The target is a bacterial 3-dehydroquinate dehydratase.

Target sequence: MRVLILNGPNLNLLGTREPDTYGTATLADLEHDLRAYFPNIQFRFEQSNHEGRLIDVLHEERGADGIVLNAAAYTHTSIALRDAIAAIEAPVIEVHLSNVHARESFRHHSMIAPVCRGVIAGLGMTGYRLATEAIQALQQSE

Starting binder: MTREEVAELLKRAKEEYIFLGQGGFTDEEIDEIAKAEISTAFGFTYLVAFMKDGSFVIVGLKRR

Structure prediction before any mutation:
């Protein structure tokens, strides 16, 4: 089973930036924890600040069993990511780390939510674990 | 679940909880929910909405 964990802009700063909003865990901590929780999953971890790189990685993993995407600020703006997600066969589950109140509904908050198989918000780093579990459940469903 | 049961669950959730990371569901979006539930697991309280098209939405909840 193959899963891509893809993180967008500035997420390489997790652990030091705005810990009250995003927590203290790093992407390295996330990778360690996910590999420990799911020892039988082949993970690929990627982070980029570049929209085009994120799209290229999505294309490279179009045949994966699932993709967990935190698009960061591109969540709100990127038609290009939305179109890339819609074009690939791999199911994409969107994750948001922010634990603060938001006013808009899930469709109006995210440009990519309408083309994702799931959206997980408000659970911090645990959202990535839940997304991976959801991908496992999708593979068991017929 | 009926639409009325989903709407009542969401109404009660908004009275008791702050929705984290997104603001809830519009009337149009409620029509697309097949089932919703509140769960406590992994040290979190969250709402799960299973959509009629087979997608899902999970929203973290914080008690007011």
């Amino acid at each position: 089973m193959r899963v891509l964990i893809l993180n967008g802009p500035n997420l390489n700063l997790l652990g030091t930036r705005e810990p009250d909003t995003y927590g203290t865990a790093t992407l390295a901590d996330l990778e360690h924890d996910l590999r420990a929780y799911f020892p039988n999953i082949q993970f690929r971890f990627e982070q980029s600040n570049h929209e085009g790189r994120l799209i290229d990685v999505l294309h490279e993993e179009r045949g994966a069993d699932g993709i967990v995407l935190n698009a960061a600020a591109y969540t709100h703006t990127s038609i290009a990511l939305r179109d890339a997600i819609a074009a690939i066969e791999a199911p994409v589950i969107e994750v948001h780390l922010s634990n603060v109140h938001a006013r808009e509904s899930f469709r109006h908050h995210s440009m990519i939510a309408p083309v994702c198989r799931g959206v997980i918000a408000g659970l911090g780093m645990t959202g990535y674990r839940l997304a991976t579990e959801a991908i496992q459940a999708l593979q068991q469903s017929e | 679940m009926t639409r009325e049961e989903v709407a009542e669950l969401l109404k009660r959730a908004k009275e008791e909880y702050i929705f984290l990371g997104q603001g809830g569901f519009t009337d149009e979006e409620i029509d697309e929910i097949a089932k919703a539930e509140i769960s406590t697991a992994f040290g979190f309280t969250y709402l799960v909405a299973f959509m009629k098209d087979g997608s899902f939405v999970i929203v973290g909840l914080k008690r007011r």

All structures and binding effects described here were inferred by computation, not observed.

## Mutant 1: Y46I and I58Y

Binder Y46 packed on target L123, while I58 paired its backbone with target V119 and A121 and packed on I120. Predicted affinity decreased, and the starting design remained the incumbent. Both replacements kept these contacts, but binder G21 lost its backbone hydrogen bond to target V100, possibly reflecting a less comfortable fit.

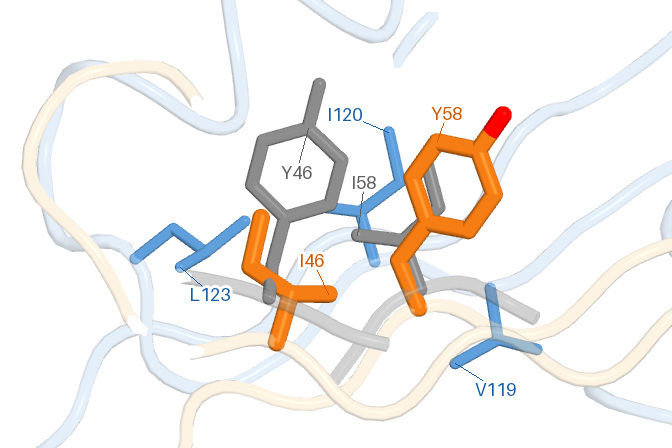
I58Y and Y46I near target V119, I120 and L123, with old side chains gray, new ones orange and target residues blue. Here and below, any dashes link polar atoms that lie close in one sampled model; the description keeps to bonds found in a majority of the models.

## Mutant 2: S55R and V57I

In the binder's fourth strand, S55 touched target R117 and V57 touched target F106. Computed binding went up, making this the incumbent. R55 still packed on R117, perhaps helped by its longer side chain, while I57 only grazed target V119. Binder G21 and Q22 lost contacts, so the gain had no clear explanation.

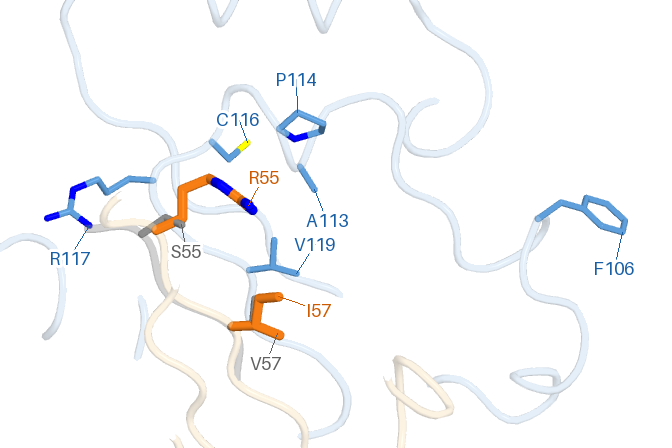
S55R and V57I near target F106, R117 and V119.

## Mutant 3: Q22F and E29D

Neither binder residue, loop Q22 or helical E29, had a steady target contact by this point. The mutant ranked higher, and both mutations were carried forward. Their replacements made no steady contact either, leaving the improvement unexplained.

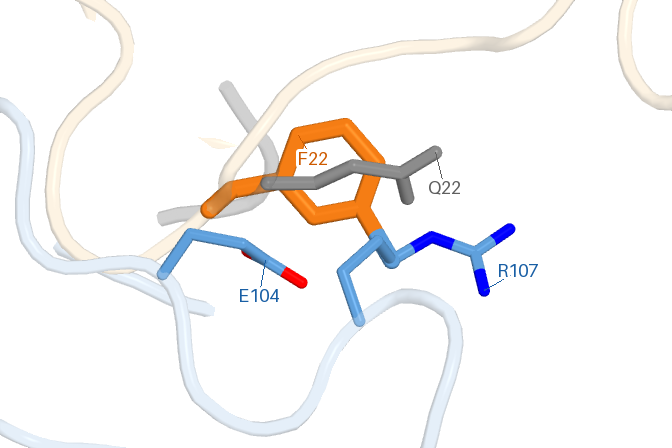
Q22F near target E104 and R107.

## Mutant 4: T26V and R55L

Binder loop residue T26 had no lasting partner, whereas R55 lay against target C116 and R117. Predicted affinity fell sharply, and the incumbent stayed. The binder shifted, placing V26 on target S105 and L55 on target F106, R117 and G118. The new hydrophobic contacts may have come at the cost of a poorer overall position.

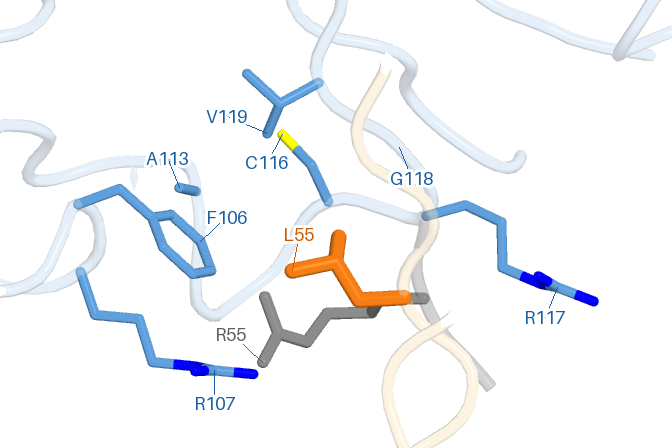
R55L near target F106, C116, R117 and G118.

## Mutant 5: L20Y and G60P

Binder L20 rested on target G122, and G60 hydrogen-bonded backbone to backbone with target A121. The pair was predicted to weaken binding greatly and was dropped. No reliable pose emerged. Proline lacks an amide hydrogen and restricts the backbone, so it plausibly disrupted strand pairing, though the tyrosine may have contributed.

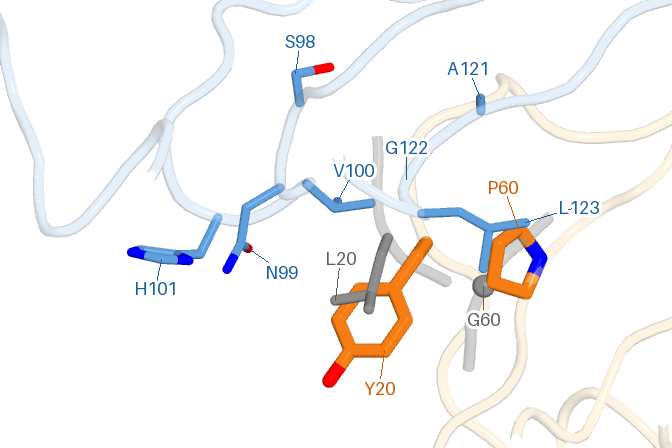
L20Y and G60P near target A121 and G122.

## Mutant 6: Y46T and F56Q

Binder Y46 now only brushed target L123. F56 packed against target I93, R117, G118, I120 and A134, and paired its backbone with R117 and V119. The mutant ranked far below the incumbent. T46 still brushed L123, but Q56 retained only the bond to V119. A polar amide was probably a poor substitute for the ring on this largely hydrophobic patch.

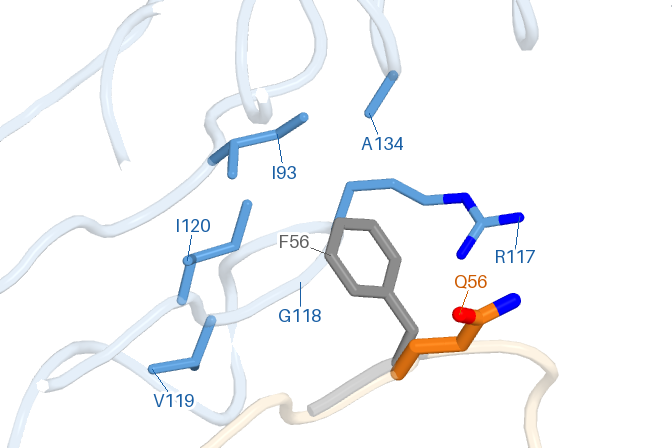
F56Q near target I93, R117, V119, I120 and A134.

## Mutant 7: F22L and R55E

Binder F22 had no steady partner, and R55 packed on target C116 and R117. Computed binding went down, so neither mutation was kept. L22 reached target F106 and A121, while E55 kept R117 but lost C116. Despite their opposite charges, E55 and R117 formed no salt bridge.

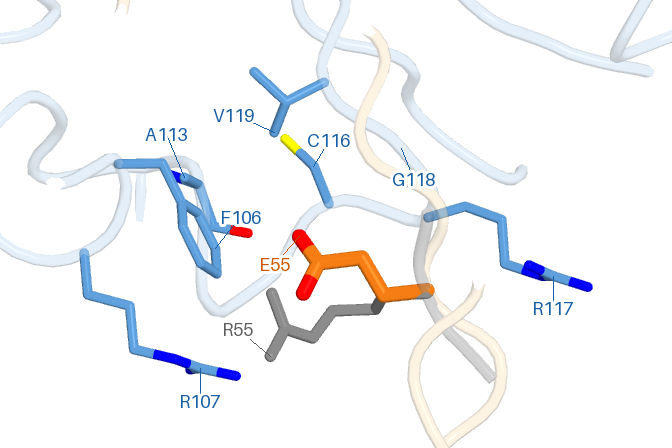
R55E near target C116 and R117.

## Mutant 8: G21R and D29N

Binder G21 lightly touched target S98, V100 and A121, while D29 made no steady contact. Predicted affinity was lower, leaving the incumbent in place. R21 packed on target H101 and N29 found no partner, but binder L20 left target G122. The loop may have needed glycine's flexibility, although the lost charge at 29 could also have mattered.

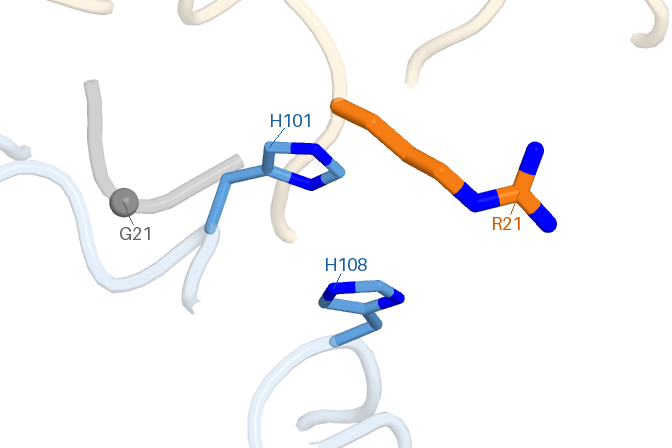
G21R near target H101 and H108, with the old binder overlaid on the new pose.

## Mutant 9: T26D and I57V

Binder T26 lacked a steady contact, and I57 only skimmed target V119. Predicted affinity increased, and this mutant became the incumbent. D26 hydrogen-bonded to target S105, and the restored V57 packed on target F106. Binder F22 also settled on target F106 and H109, and L20 on V100. Binder D29 and E32 now formed salt bridges with target R107. Together, the mutations seem to have seated the binder better against this stretch of the target.

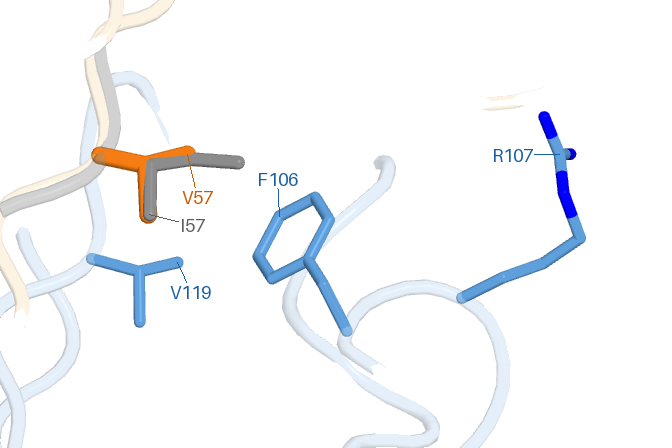
I57V near target F106, R107 and V119.

## Mutant 10: E32P and F42P

E32, in the binder's second helix, formed a salt bridge with target R107, and loop residue F42 packed on target T126, R129 and L130. Computed binding went down steeply, and the pair was discarded. The pose shifted, with neither proline making steady contact. Beyond removing a charge and a ring, the prolines may have distorted the binder's backbone.

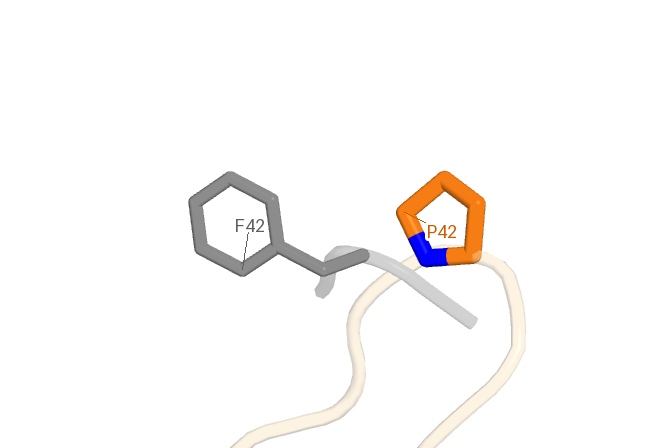
F42P, with the old binder overlaid on the new pose and no target residue close enough to draw.

## Mutant 11: L20M and R55H

Binder L20 touched target N99, V100 and G122, and R55 touched target C116 and R117. This mutant ranked much lower and was set aside. M20 lost N99 and H55 lost C116, modest changes that did not fully explain so large a drop.

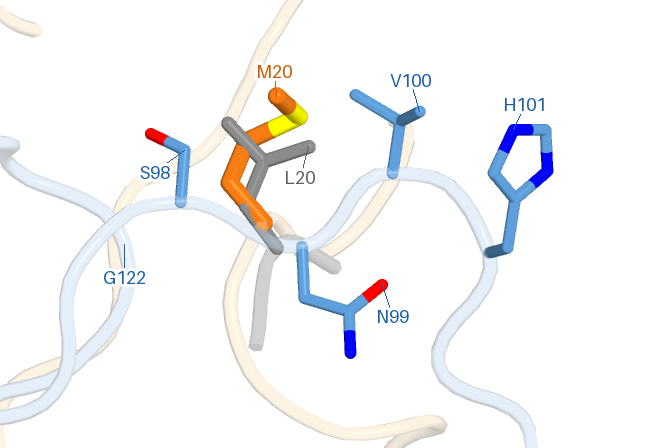
L20M near target N99, V100 and G122.

## Mutant 12: D29E and F56V

Binder D29 packed and formed a salt bridge with target R107, while F56 covered the patch around target I93, I120 and A134. Predicted affinity was far lower, and the incumbent stood. The model found no convincing pose. Since glutamate preserved the charge, valine was the likelier culprit, being hydrophobic but perhaps too small for the patch.

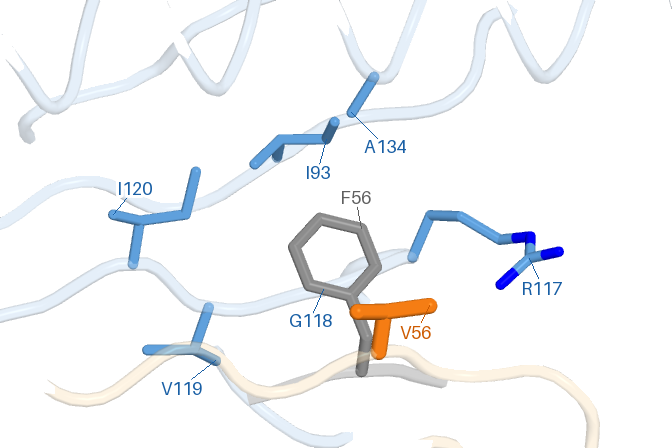
F56V near target I93, I120 and A134.

## Mutant 13: L20Y and F44K

Binder L20 contacted target N99, V100 and G122, while F44, in the third strand, lay on target L123 and T126. The mutations were predicted to weaken binding and were not retained. K44 kept those partners, but Y20 held only G122, and binder I18, D26 and E28 lost contacts. Tyrosine may have unsettled the loop, or lysine's charge may have been unwelcome beside L123.

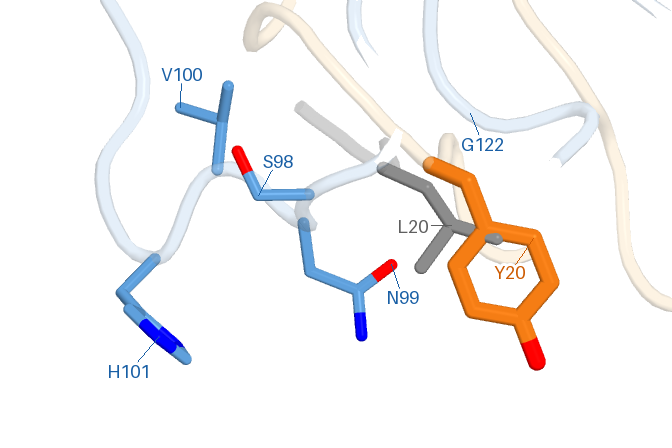
L20Y near target N99, V100 and G122.

## Mutant 14: E28R and F44I

Binder helix residue E28 engaged target R107 through a backbone hydrogen bond and a salt bridge, and F44 packed on target L123 and T126. Computed binding was essentially unchanged, so the incumbent remained. I44 touched only T126. R28 kept the backbone bond and packed on R107 despite their like charges. Binder D26 switched from target S105 to a salt bridge with R107, possibly compensating.

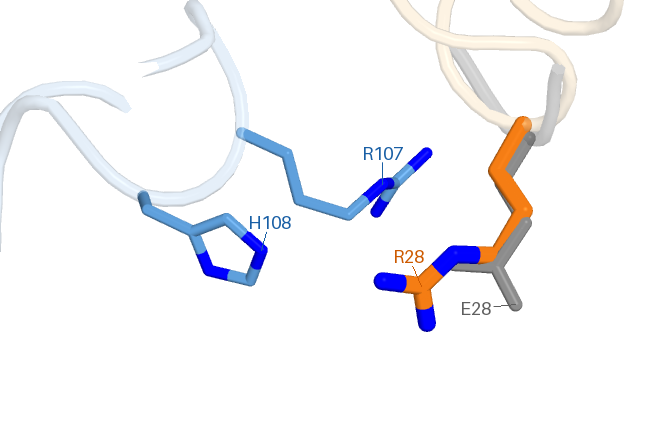
E28R near target R107 and H108.

## Mutant 15: E32A and F42R

Binder E32 paired with target R107, and F42 lay against target T126, R129 and L130. Predicted affinity decreased greatly, and both mutations were rejected. No dependable pose was found. Alanine could not form the salt bridge, and arginine may have been repelled by R129; either could account for the loss.

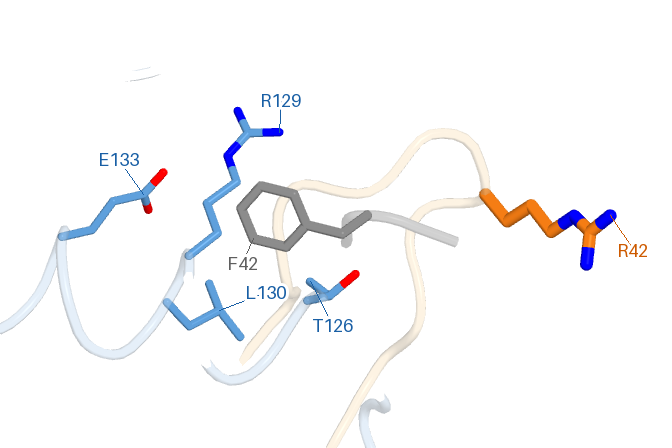
F42R near target T126, R129, L130 and E133, overlaid on the earlier design's pose.

## Mutant 16: G24W and G54L

Binder G24, in the loop, and G54, in the fourth strand, made backbone hydrogen bonds to target F106 and R117, respectively. The mutant ranked far lower and did not replace the incumbent. The binder shifted: L54 kept its bond, but W24 lost F106 and merely grazed target V119. Tryptophan's bulk probably displaced the loop, though leucine's effect was not isolated.

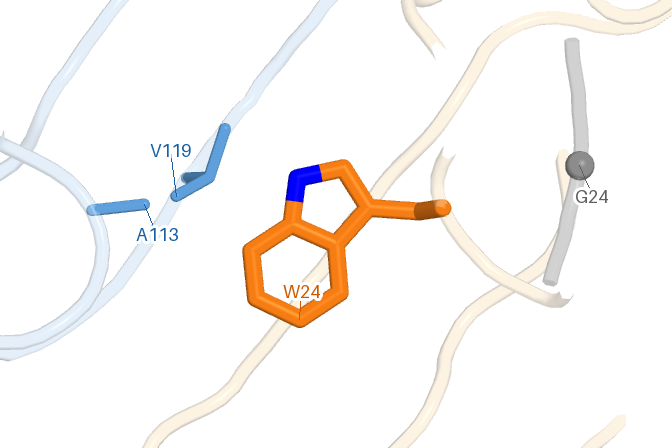
G24W near target A113 and V119, with the old binder overlaid on the new pose.

## What the predictions favored

Mutant 9 was the best overall, carrying Q22F, T26D, E29D and S55R. Its interface was confidently modelled, and its predicted affinity was far higher than the starting design's.

Final binder: MTREEVAELLKRAKEEYIFLGFGGFDDEDIDEIAKAEISTAFGFTYLVAFMKDGRFVIVGLKRR

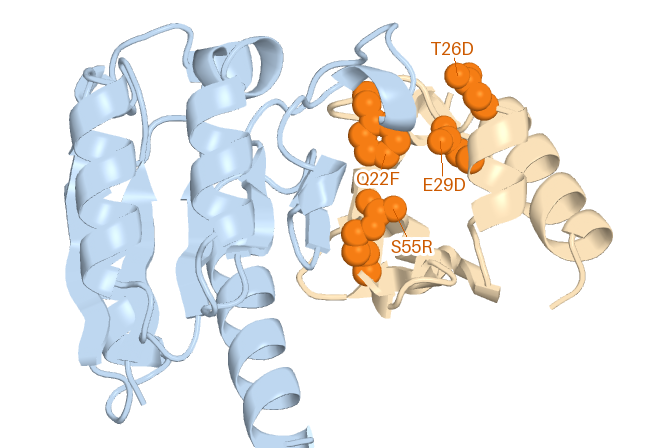
The final complex, with the target pale blue, the binder pale orange and side chains that differ from the start as orange spheres.

Because mutations came in pairs, individual preferences remain inferences. The predictions favored a binder strand spanning 54 to 60, hydrogen-bonded along target R117, V119 and A121. It carried arginine at 55, a large aromatic at 56 for the hydrophobic patch, valine at 57 against target F106 and isoleucine at 58 against target I120.

In the binder loop, they favored leucine at 20, phenylalanine at 22 and glycines at 21, 23 and 24, whose backbones bonded to the target between V100 and F106. Acidic binder residues suited target S105 (D26) and R107 (D29 and E32), while the charge at 28 seemed dispensable. Against the target helix bearing T126 and L130, they favored phenylalanine at binder 42 and a hydrophobic side chain at 44.

The predictions argued against proline at binder 32, 42 or 60, small or polar residues at 56, bulk at 21 or 24, and positive charge facing target R129.